The target is the RutC family protein aq_364, from bacteria.

Target sequence: MREIKTPKAPVPVGPYSQAVEVNGFLFISGQIGINPETGKLVEGFKEQVIQIFKNVDAILEEAGLKRENIVKVTIYITDIKKFKELNEIYEDYFKDVSVKPARVTVGVKELPLNAEVEIEIVAVK

Starting nanobody (numbered sequentially, like the target): QVQLQESGGGLVQAGGSLRLSCAASGSISSIYSMGWYRQAPGKEREFVATIFYNGSTNYADSVKGRFTISRDNAKNTVYLQMNSLKPEDTAVYYCAVILYFYGKKSGNYMYWGQGTQVTVSS

A model of the two together, with the target as the first chain:
């Protein structure tokens, strides 16, 4: 099992790795919209989704992977009514990926640091 | 409530050195990062350097190799050692901290100092 660590994604806010690689699978920790340069959770739902995907891209790059390697996306949001806004950004993020990953979206009561959205990703080499 | 006290600014010749300090006090039990930003006249405030709670650091490209950020956890104080100073480094330098809170007021909070002037003469 190998730790994936990059300064281009947020320093973990607790006792976990940004991602771990095992047997060709990459397990990326749930990402919230923290700007890795400042450490600030960005304001706004859309802005948080965009920042999350930037953070995911940085972790994928460090692991030698691309968006095409993503096979599972789990999305946690505190306001399910924002699902349409999420989908607009999500669609753009995966626009050049021929086989879209499996996905689940779940409404939750609360997320760390009062984030509006968190995204968990599994990728495969 | 967090209070930030900057010190160490001043006038220095090009090629010289200064050391900035910023002491944090108040409700500081959950500091995630401490850092420095700067703003030159007529320009937007820009990132300079950050040190995170786990000791890792990040620097703007313009200061890499010349500036070093460090901290004293016992004093909740962050330092910016500025070497090989250039006239382009002239700015007001601001200390900033990011606190993470959990519970009823959970969130990510940013606090700023009042700023300290650094002037680098040629």
């Amino acid at each position: 099992m190998r730790e994936i660590k990059t300064p281009k994604a947020p320093v973990p806010v607790g006792p976990y790795s940004q991602a771990v690689e095992v047997n060709g699978f990459l397990f990326i920790s749930g990402q919230i919209g923290i700007n890795p340069e400042t450490g600030k959770l960005v304001e706004g739902f859309k802005e948080q989704v965009i920042q999350i995907f930037k953070n995911v891209d940085a972790i994928l790059e460090e692991a030698g992977l691309k968006r095409e390697n993503i096979v599972k996306v789990t999305i946690y949001i505190t306001d399910i009514k924002k699902f349409k806004e999420l989908n607009e950004i999500y669609e753009d993020y995966f626009k050049d990926v021929s086989v879209k990953p499996a996905r689940v979206t779940v409404g939750v009561k609360e997320l760390p640091l009062n984030a509006e959205v968190e995204i968990e990703i599994v990728a495969v080499k | 409530q967090v209070q930030l006290q900057e010190s160490g600014g001043g006038l220095v010749q090009a090629g010289g050195s200064l050391r900035l300090s910023c002491a944090a006090s108040g409700s500081i039990s959950s500091i995630y990062s401490m850092g420095w930003y700067r703003q030159a006249p007529g320009k937007e405030r820009e990132f300079v350097a950050t040190i995170f709670y786990n000791g890792s650091t990040n620097y703007a490209d313009s200061v890499k190799g010349r500036f070093t950020i460090s901290r004293d956890n016992a004093k909740n104080t962050v330092y910016l050692q500025m070497n090989s100073l250039k006239p382009e480094d002239t700015a007001v330098y601001y200390c900033a901290v990011i606190l993470y809170f959990y519970g009823k007021k959970s969130g990510n909070y940013m606090y700023w100092g009042q700023g300290t002037q650094v002037t680098v003469s040629s």

Every structure and binding outcome here is a computed prediction, and none has been measured.

## Round 1: CDR2 and CDR3

Hypothetically, would Phe52Lys, Asn54Trp and Ser106His make this binder worse or better at binding the target?

Prediction: Much worse.

The binder's Phe52 rests against target Val11, while Asn54 and Ser106 only graze the target. The variant has no reliable pose. Putting a charge beside a hydrophobic valine may be costly, though the two bulkier side chains could also be responsible. The starting design remains the baseline.

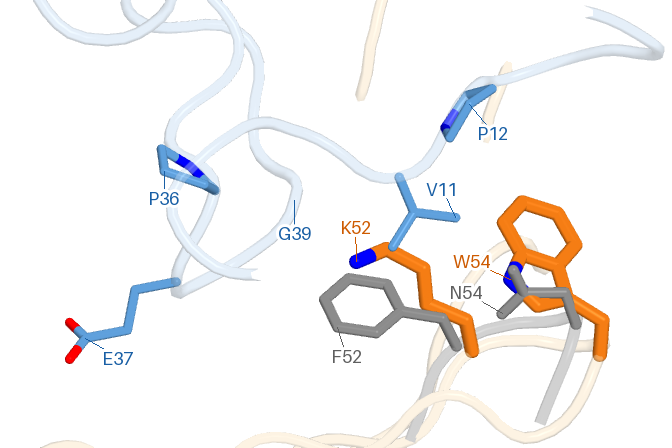
Phe52Lys and Asn54Trp laid onto the earlier pose near target Val11, Pro12 and Glu37, with old side chains gray, new ones orange and target residues blue. Here and below, any dashes link polar atoms that lie close in one sampled model; the text goes by what most predictions agree on, which may be fewer bonds.

## Round 2: Late CDR3

How does predicted affinity change with Asn108Gln and Met110Glu?

Prediction: It rises.

Met110 simply lies against target Lys40, whereas Glu110 keeps that contact and adds a salt bridge. Gln108 still touches target Lys40 and Leu41 and hydrogen-bonds to the Leu41 backbone, but loses Asn108's bonds to Gly39 and Lys40. The new charge pair is a plausible source of the gain, though neither edit is tested alone. Both enter the baseline.

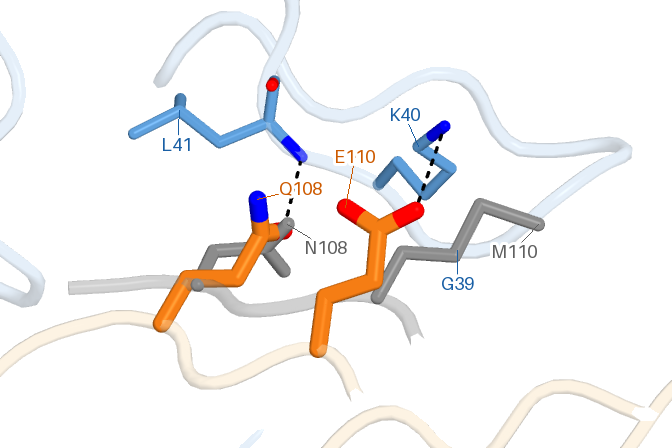
Asn108Gln and Met110Glu beside target Gly39, Lys40 and Leu41.

## Round 3: Neighbors in CDR1

Can I order Tyr32Phe with Ser33Trp without worrying about losing binding?

Prediction: No, binding likely drops sharply.

The binder's Tyr32 sits against target Val11, Val13 and Gly39 and hydrogen-bonds to the Val11 backbone. Phenylalanine lacks the hydroxyl for that bond, and tryptophan may crowd the spot where Ser33 skims target Thr38. No dependable complex emerges, and both edits are dropped.

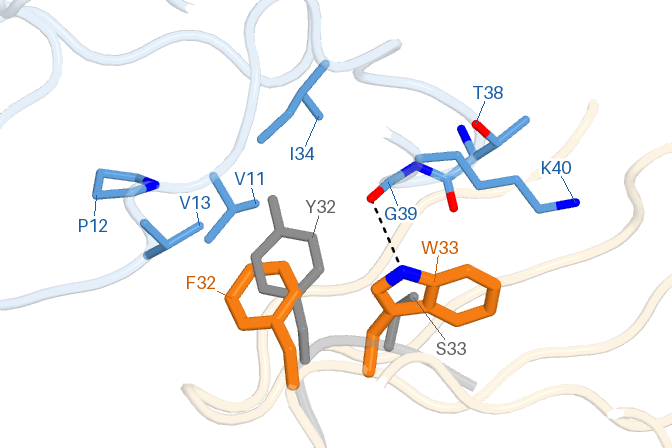
Tyr32Phe and Ser33Trp near target Val11, Val13, Thr38 and Gly39.

## Round 4: Three CDR3 positions

What would you expect Tyr100Gln, Gln108Tyr and Glu110Asn to do to binding strength, if anything?

Prediction: Probably weaken it greatly.

The binder's Tyr100 contacts target Val13, Ile34 and Leu113 and bonds to the Gly39 and Leu41 backbones. The edits replace that ring, swap Gln108's amide for a bulky aromatic group and remove the charge that pairs with target Lys40. The pose becomes uncertain, so the loss cannot be traced to one edit. The baseline stands.

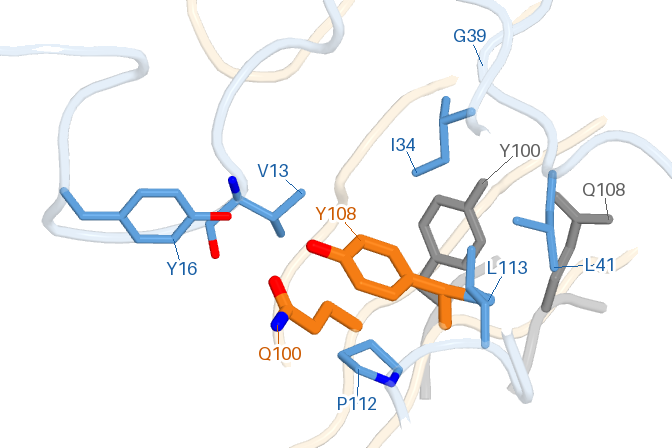
Gln108Tyr and Tyr100Gln near target Val13, Ile34, Leu41 and Leu113.

## Round 5: Two valines

Would the Tyr32Val, Thr50Val variant be a stronger or a weaker candidate?

Prediction: Far weaker, it seems.

Val32 keeps only the contact with target Val13, giving up Val11 and Gly39. In CDR2, Thr50 hydrogen-bonds to the target's Glu37 backbone, while the similarly shaped Val50 has no hydroxyl and only brushes Glu37 and Thr38. Losing two backbone bonds probably contributes to the drop. Neither edit is kept.

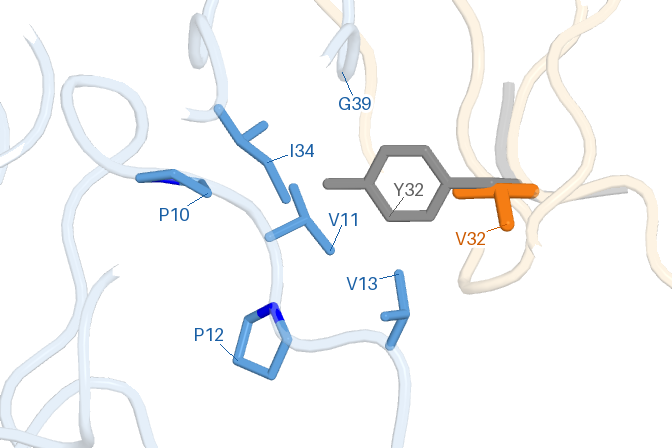
Tyr32Val near target Val11, Val13 and Gly39.

## Round 6: Along CDR3

How do Ile98Tyr, Ser106Ala and Gln108Leu change binding?

Prediction: They erode it severely.

The binder's Ile98 and Gln108 both lean on target Lys40, and Ser106 bonds through its backbone to target Asn114. Tyrosine may be too large at 98, and leucine cannot replace Gln108's side-chain bond to the target's Leu41 backbone. With no trustworthy pose, these remain guesses. The baseline is unchanged.

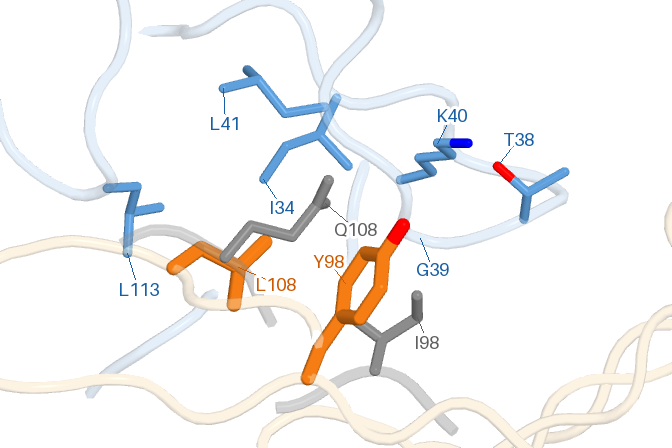
Gln108Leu and Ile98Tyr near target Gly39, Lys40 and Leu41.

## Round 7: Two tyrosines and a glutamine

Hypothetically, would Tyr53Gly, Tyr100Leu and Gln108Asp make binding worse or better?

Prediction: Much worse.

In CDR2, Tyr53 touches target Val11 and bonds to the Pro12 backbone, and glycine removes that side chain entirely. Leu100 lacks tyrosine's hydroxyl, while Asp108 is shorter than glutamine and cannot donate a hydrogen bond. Several backbone links are probably lost together, but the model finds no convincing placement. All three are discarded.

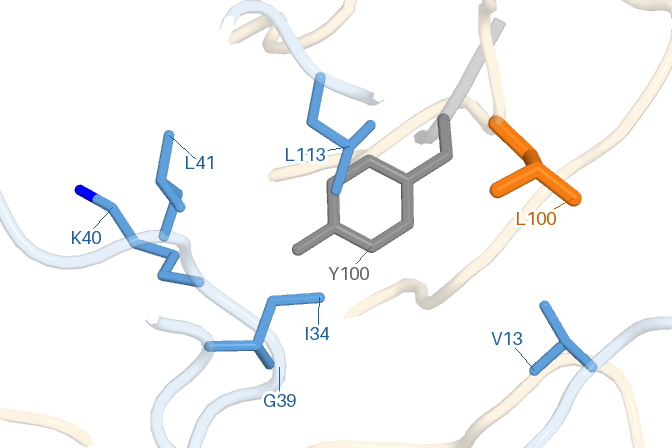
Tyr100Leu near target Val13, Ile34, Gly39 and Leu113.

## Round 8: Positions 52, 100 and 110

What change in predicted affinity follows Phe52Tyr, Tyr100Leu and Glu110Asp?

Prediction: It falls steeply.

The binder's Phe52 lies against target Val11 and Gly39, where an added hydroxyl may not fit. Asp110 keeps its charge but has less reach toward target Lys40. Leu100 again gives up the ring and hydroxyl, and again appears in a variant with no settled pose, though never as the sole edit. The baseline stays.

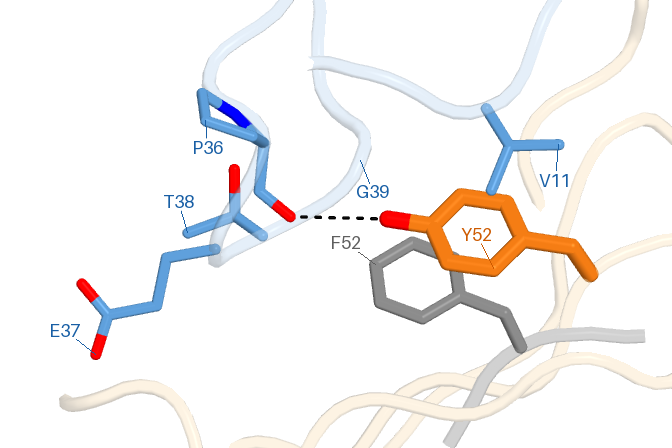
Phe52Tyr near target Val11, Glu37 and Gly39.

## Round 9: Tyrosines in CDR1 and CDR3

Can I order Tyr32Leu with Tyr100Phe and count on keeping binding?

Prediction: No, a large loss is likely.

Both binder tyrosines contact target Val13 and hydrogen-bond to the target backbone, Tyr32 at Val11 and Tyr100 at Gly39 and Leu41. The replacements stay hydrophobic but cannot make those side-chain bonds. No reliable complex forms in the model, leaving open which edit matters more. Neither is carried forward.

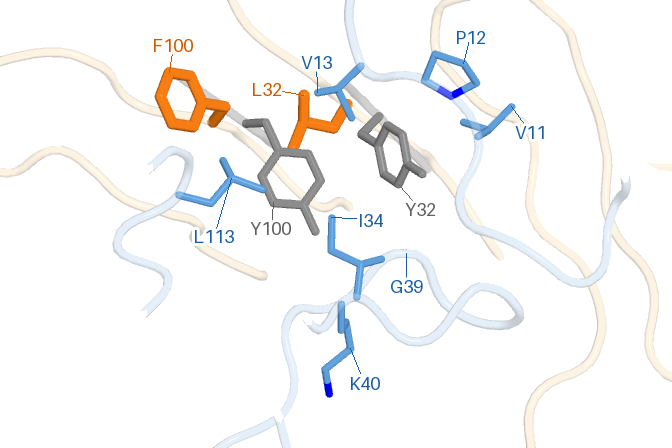
Tyr100Phe and Tyr32Leu near target Val11, Val13, Ile34 and Gly39.

## Round 10: Positions 50 and 102

What would you expect Thr50Ser and Tyr102Pro to do to binding strength?

Prediction: Probably strengthen it.

Ser50 retains the hydroxyl and its bond to the target's Glu37 backbone. In CDR3, Pro102 gives up Tyr102's contact with target Leu113 and makes no lasting one of its own. Elsewhere, the binder's Ser33 and Ser106 gain bonds to the backbones of target Thr38 and Leu113, respectively. Proline may stiffen the loop in a useful shape, but its effect is not isolated. Both edits join the baseline.

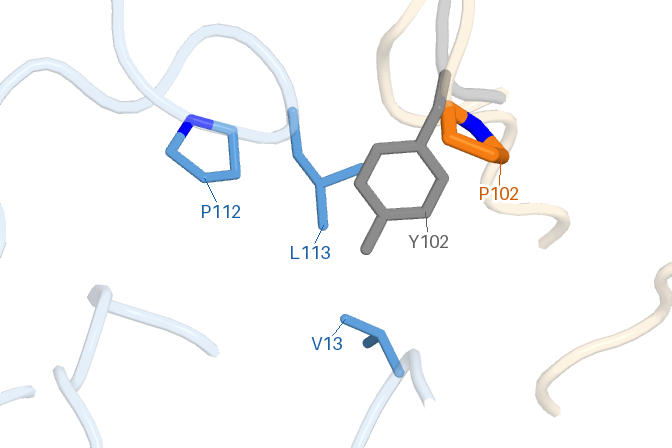
Tyr102Pro near target Val13, Pro112 and Leu113.

## Round 11: Within CDR2

Would Ser50Val with Phe52Trp make a stronger or a weaker candidate?

Prediction: Much weaker, it seems.

Valine removes the hydroxyl that links Ser50 to the target's Glu37 backbone, as in round 5. Tryptophan enlarges a ring already resting on target Val11, Glu37 and Gly39. Either a missing bond or crowding could explain why the pose is no longer dependable. The baseline holds.

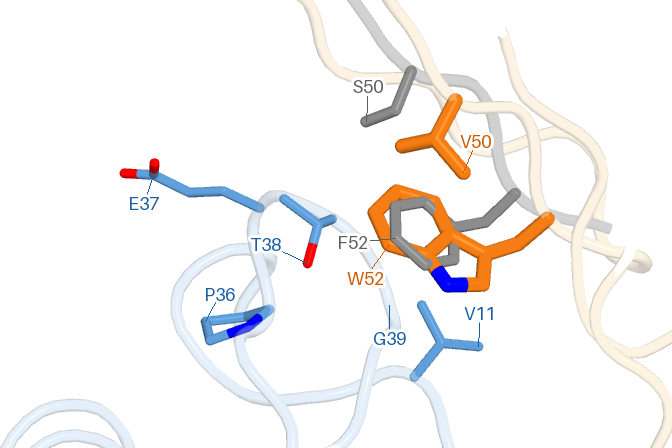
Phe52Trp and Ser50Val near target Val11, Glu37 and Gly39.

## Round 12: Positions 59 and 101

Briefly, how do Tyr59Val and Phe101Lys change binding?

Prediction: They leave it about as is.

Tyr59 in CDR2 only grazes target Glu37, and Phe101 in CDR3 only grazes target Leu113. Neither replacement makes a consistent contact. These positions seem peripheral enough to tolerate quite different chemistry. With no clear gain, the edits are not kept.

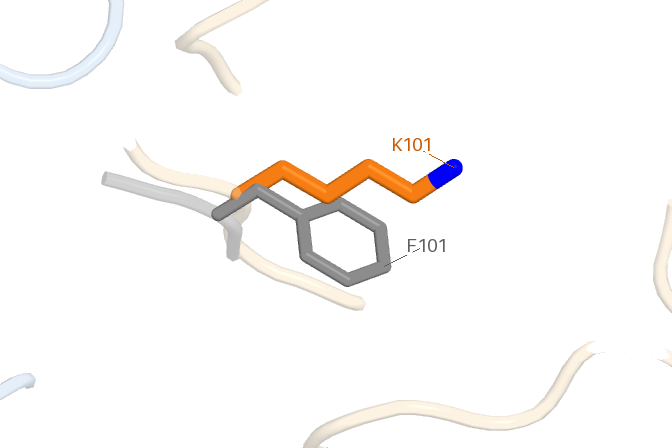
Phe101Lys, with no target residue close enough to be drawn.

## Round 13: Positions 58, 100 and 107

Hypothetically, would Asn58Ser, Tyr100Val and Gly107Lys make binding worse or better?

Prediction: Better.

Val100 keeps only the contact with target Leu113, losing Val13, Ile34 and both backbone bonds. In CDR2, Ser58 still touches target Glu37 but loses Asn58's bond to Pro36. Lys107 merely skims target Leu113. The binder's Gln108 gains a bond to the target's Gly39 backbone and a contact with Leu113, while Ser33 and Ser106 each lose a bond.

Gln108 may partly take over from the tyrosine, but the contacts do not fully explain the gain. Tyr100 is evidently replaceable in this setting. All three edits enter the baseline.

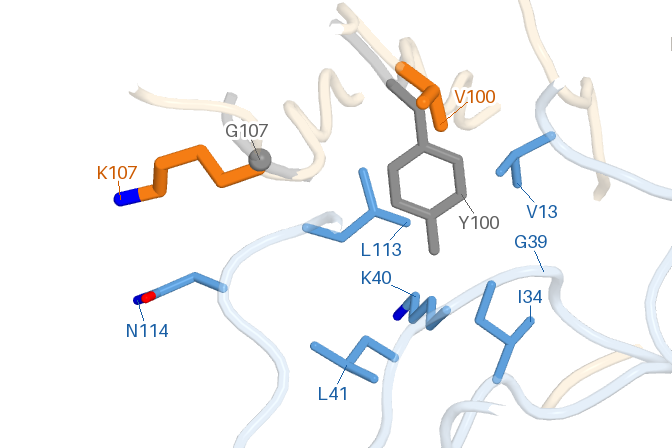
Tyr100Val and Gly107Lys near target Val13, Ile34, Leu113 and Asn114.

## Round 14: Positions 32 and 100

How does predicted affinity respond to Tyr32Met and Val100Gln?

Prediction: It falls sharply.

Met32 touches target Val13 but loses the Val11 backbone bond and the contacts with Val11 and Gly39. Gln100 rests on target Leu113 as valine did. The binder's Asn54 and Ser58 also lose contacts, while Ser33 and Phe52 gain ones with target Thr38. Position 32 looks the likelier cause, though the polar Gln100 may contribute. Both edits are dropped.

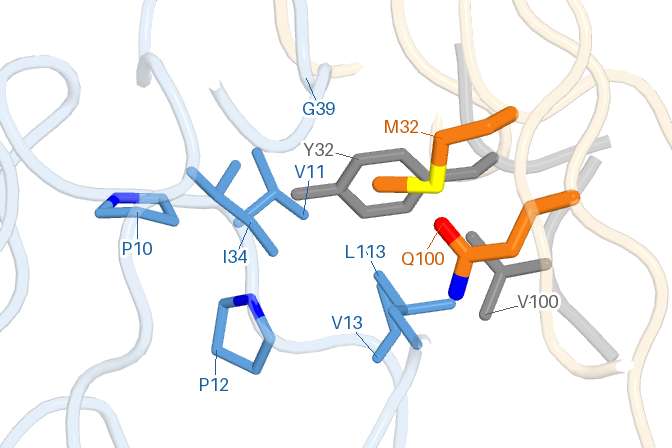
Tyr32Met and Val100Gln near target Val11, Val13, Gly39 and Leu113.

## Round 15: All three CDRs

Can I order Tyr32Asn, Tyr59Leu and Lys107Arg without risking binding?

Prediction: No, binding likely drops a long way.

Asn32 only brushes target Val13, and Leu59 stays as marginal as the tyrosine it replaces. Arg107 gains a contact with target Asn114 and a salt bridge with the target's own Glu110. These gains apparently cannot offset what is lost around target Val11. The baseline is retained.

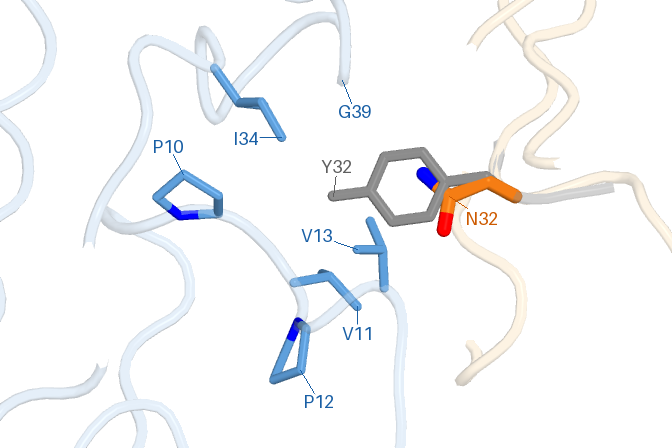
Tyr32Asn near target Val11, Val13 and Gly39.

## Round 16: Positions 32 and 107

What would you expect Tyr32Asn with Lys107Tyr to do to binding strength?

Prediction: Probably weaken it greatly.

Tyr107 picks up a contact with target Asn114, but Asn32 only skims target Val13 and Gly39, and the binder's Asn54 loses touch with Val11. Asparagine can form hydrogen bonds, yet seems too short to replace tyrosine's. A second large drop with different partner edits points toward position 32. Neither edit is kept.

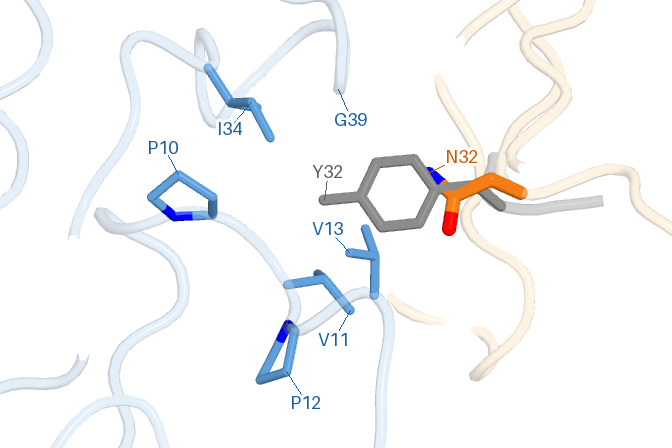
Tyr32Asn beside target Val11, Pro12, Val13 and Gly39.

## The final design

The best design is the round 13 baseline, carrying Thr50Ser, Asn58Ser, Tyr100Val, Tyr102Pro, Gly107Lys, Asn108Gln and Met110Glu. It has a confidently modelled interface and is predicted to bind far better than the start.

Final sequence: QVQLQESGGGLVQAGGSLRLSCAASGSISSIYSMGWYRQAPGKEREFVASIFYNGSTSYADSVKGRFTISRDNAKNTVYLQMNSLKPEDTAVYYCAVILVFPGKKSKQYEYWGQGTQVTVSS

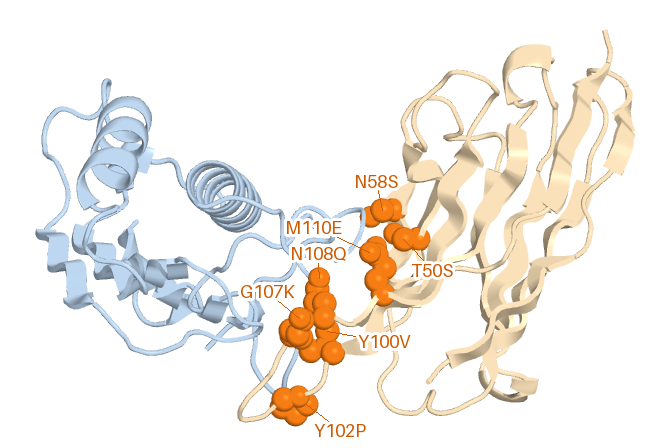
The whole final complex, with the target pale blue, the binder pale orange and side chains that differ from the start as orange spheres.

## What the target wants

The predictions favor a binder that covers the target's loops and hydrogen-bonds to their backbone, although every lesson comes from edits made in combination.

At target Val11 to Val13, they favor the binder's Tyr32, Phe52 and Tyr53. Tyr32 has the strongest support, as every variant replacing it fares far worse, probably because it supplies both a broad ring and a well-placed hydroxyl.

At target Glu37 and Thr38, the favored binder has a small hydroxyl side chain at 50, backed by Ser58 and the framework's Tyr37 and Phe47. Around target Gly39 to Leu41, it offers hydrophobic Ile98, an amide at 108 for the backbone and Glu110 to pair with Lys40. At target Leu113, compact Val100 and a hydrogen bond from Ser106 suffice, while binder positions 59 and 101 appear tolerant.

The predictions argue against replacing Tyr32, removing the hydroxyl at 50, adding charge or bulk at 52, and trading away the amide at 108 or the glutamate at 110.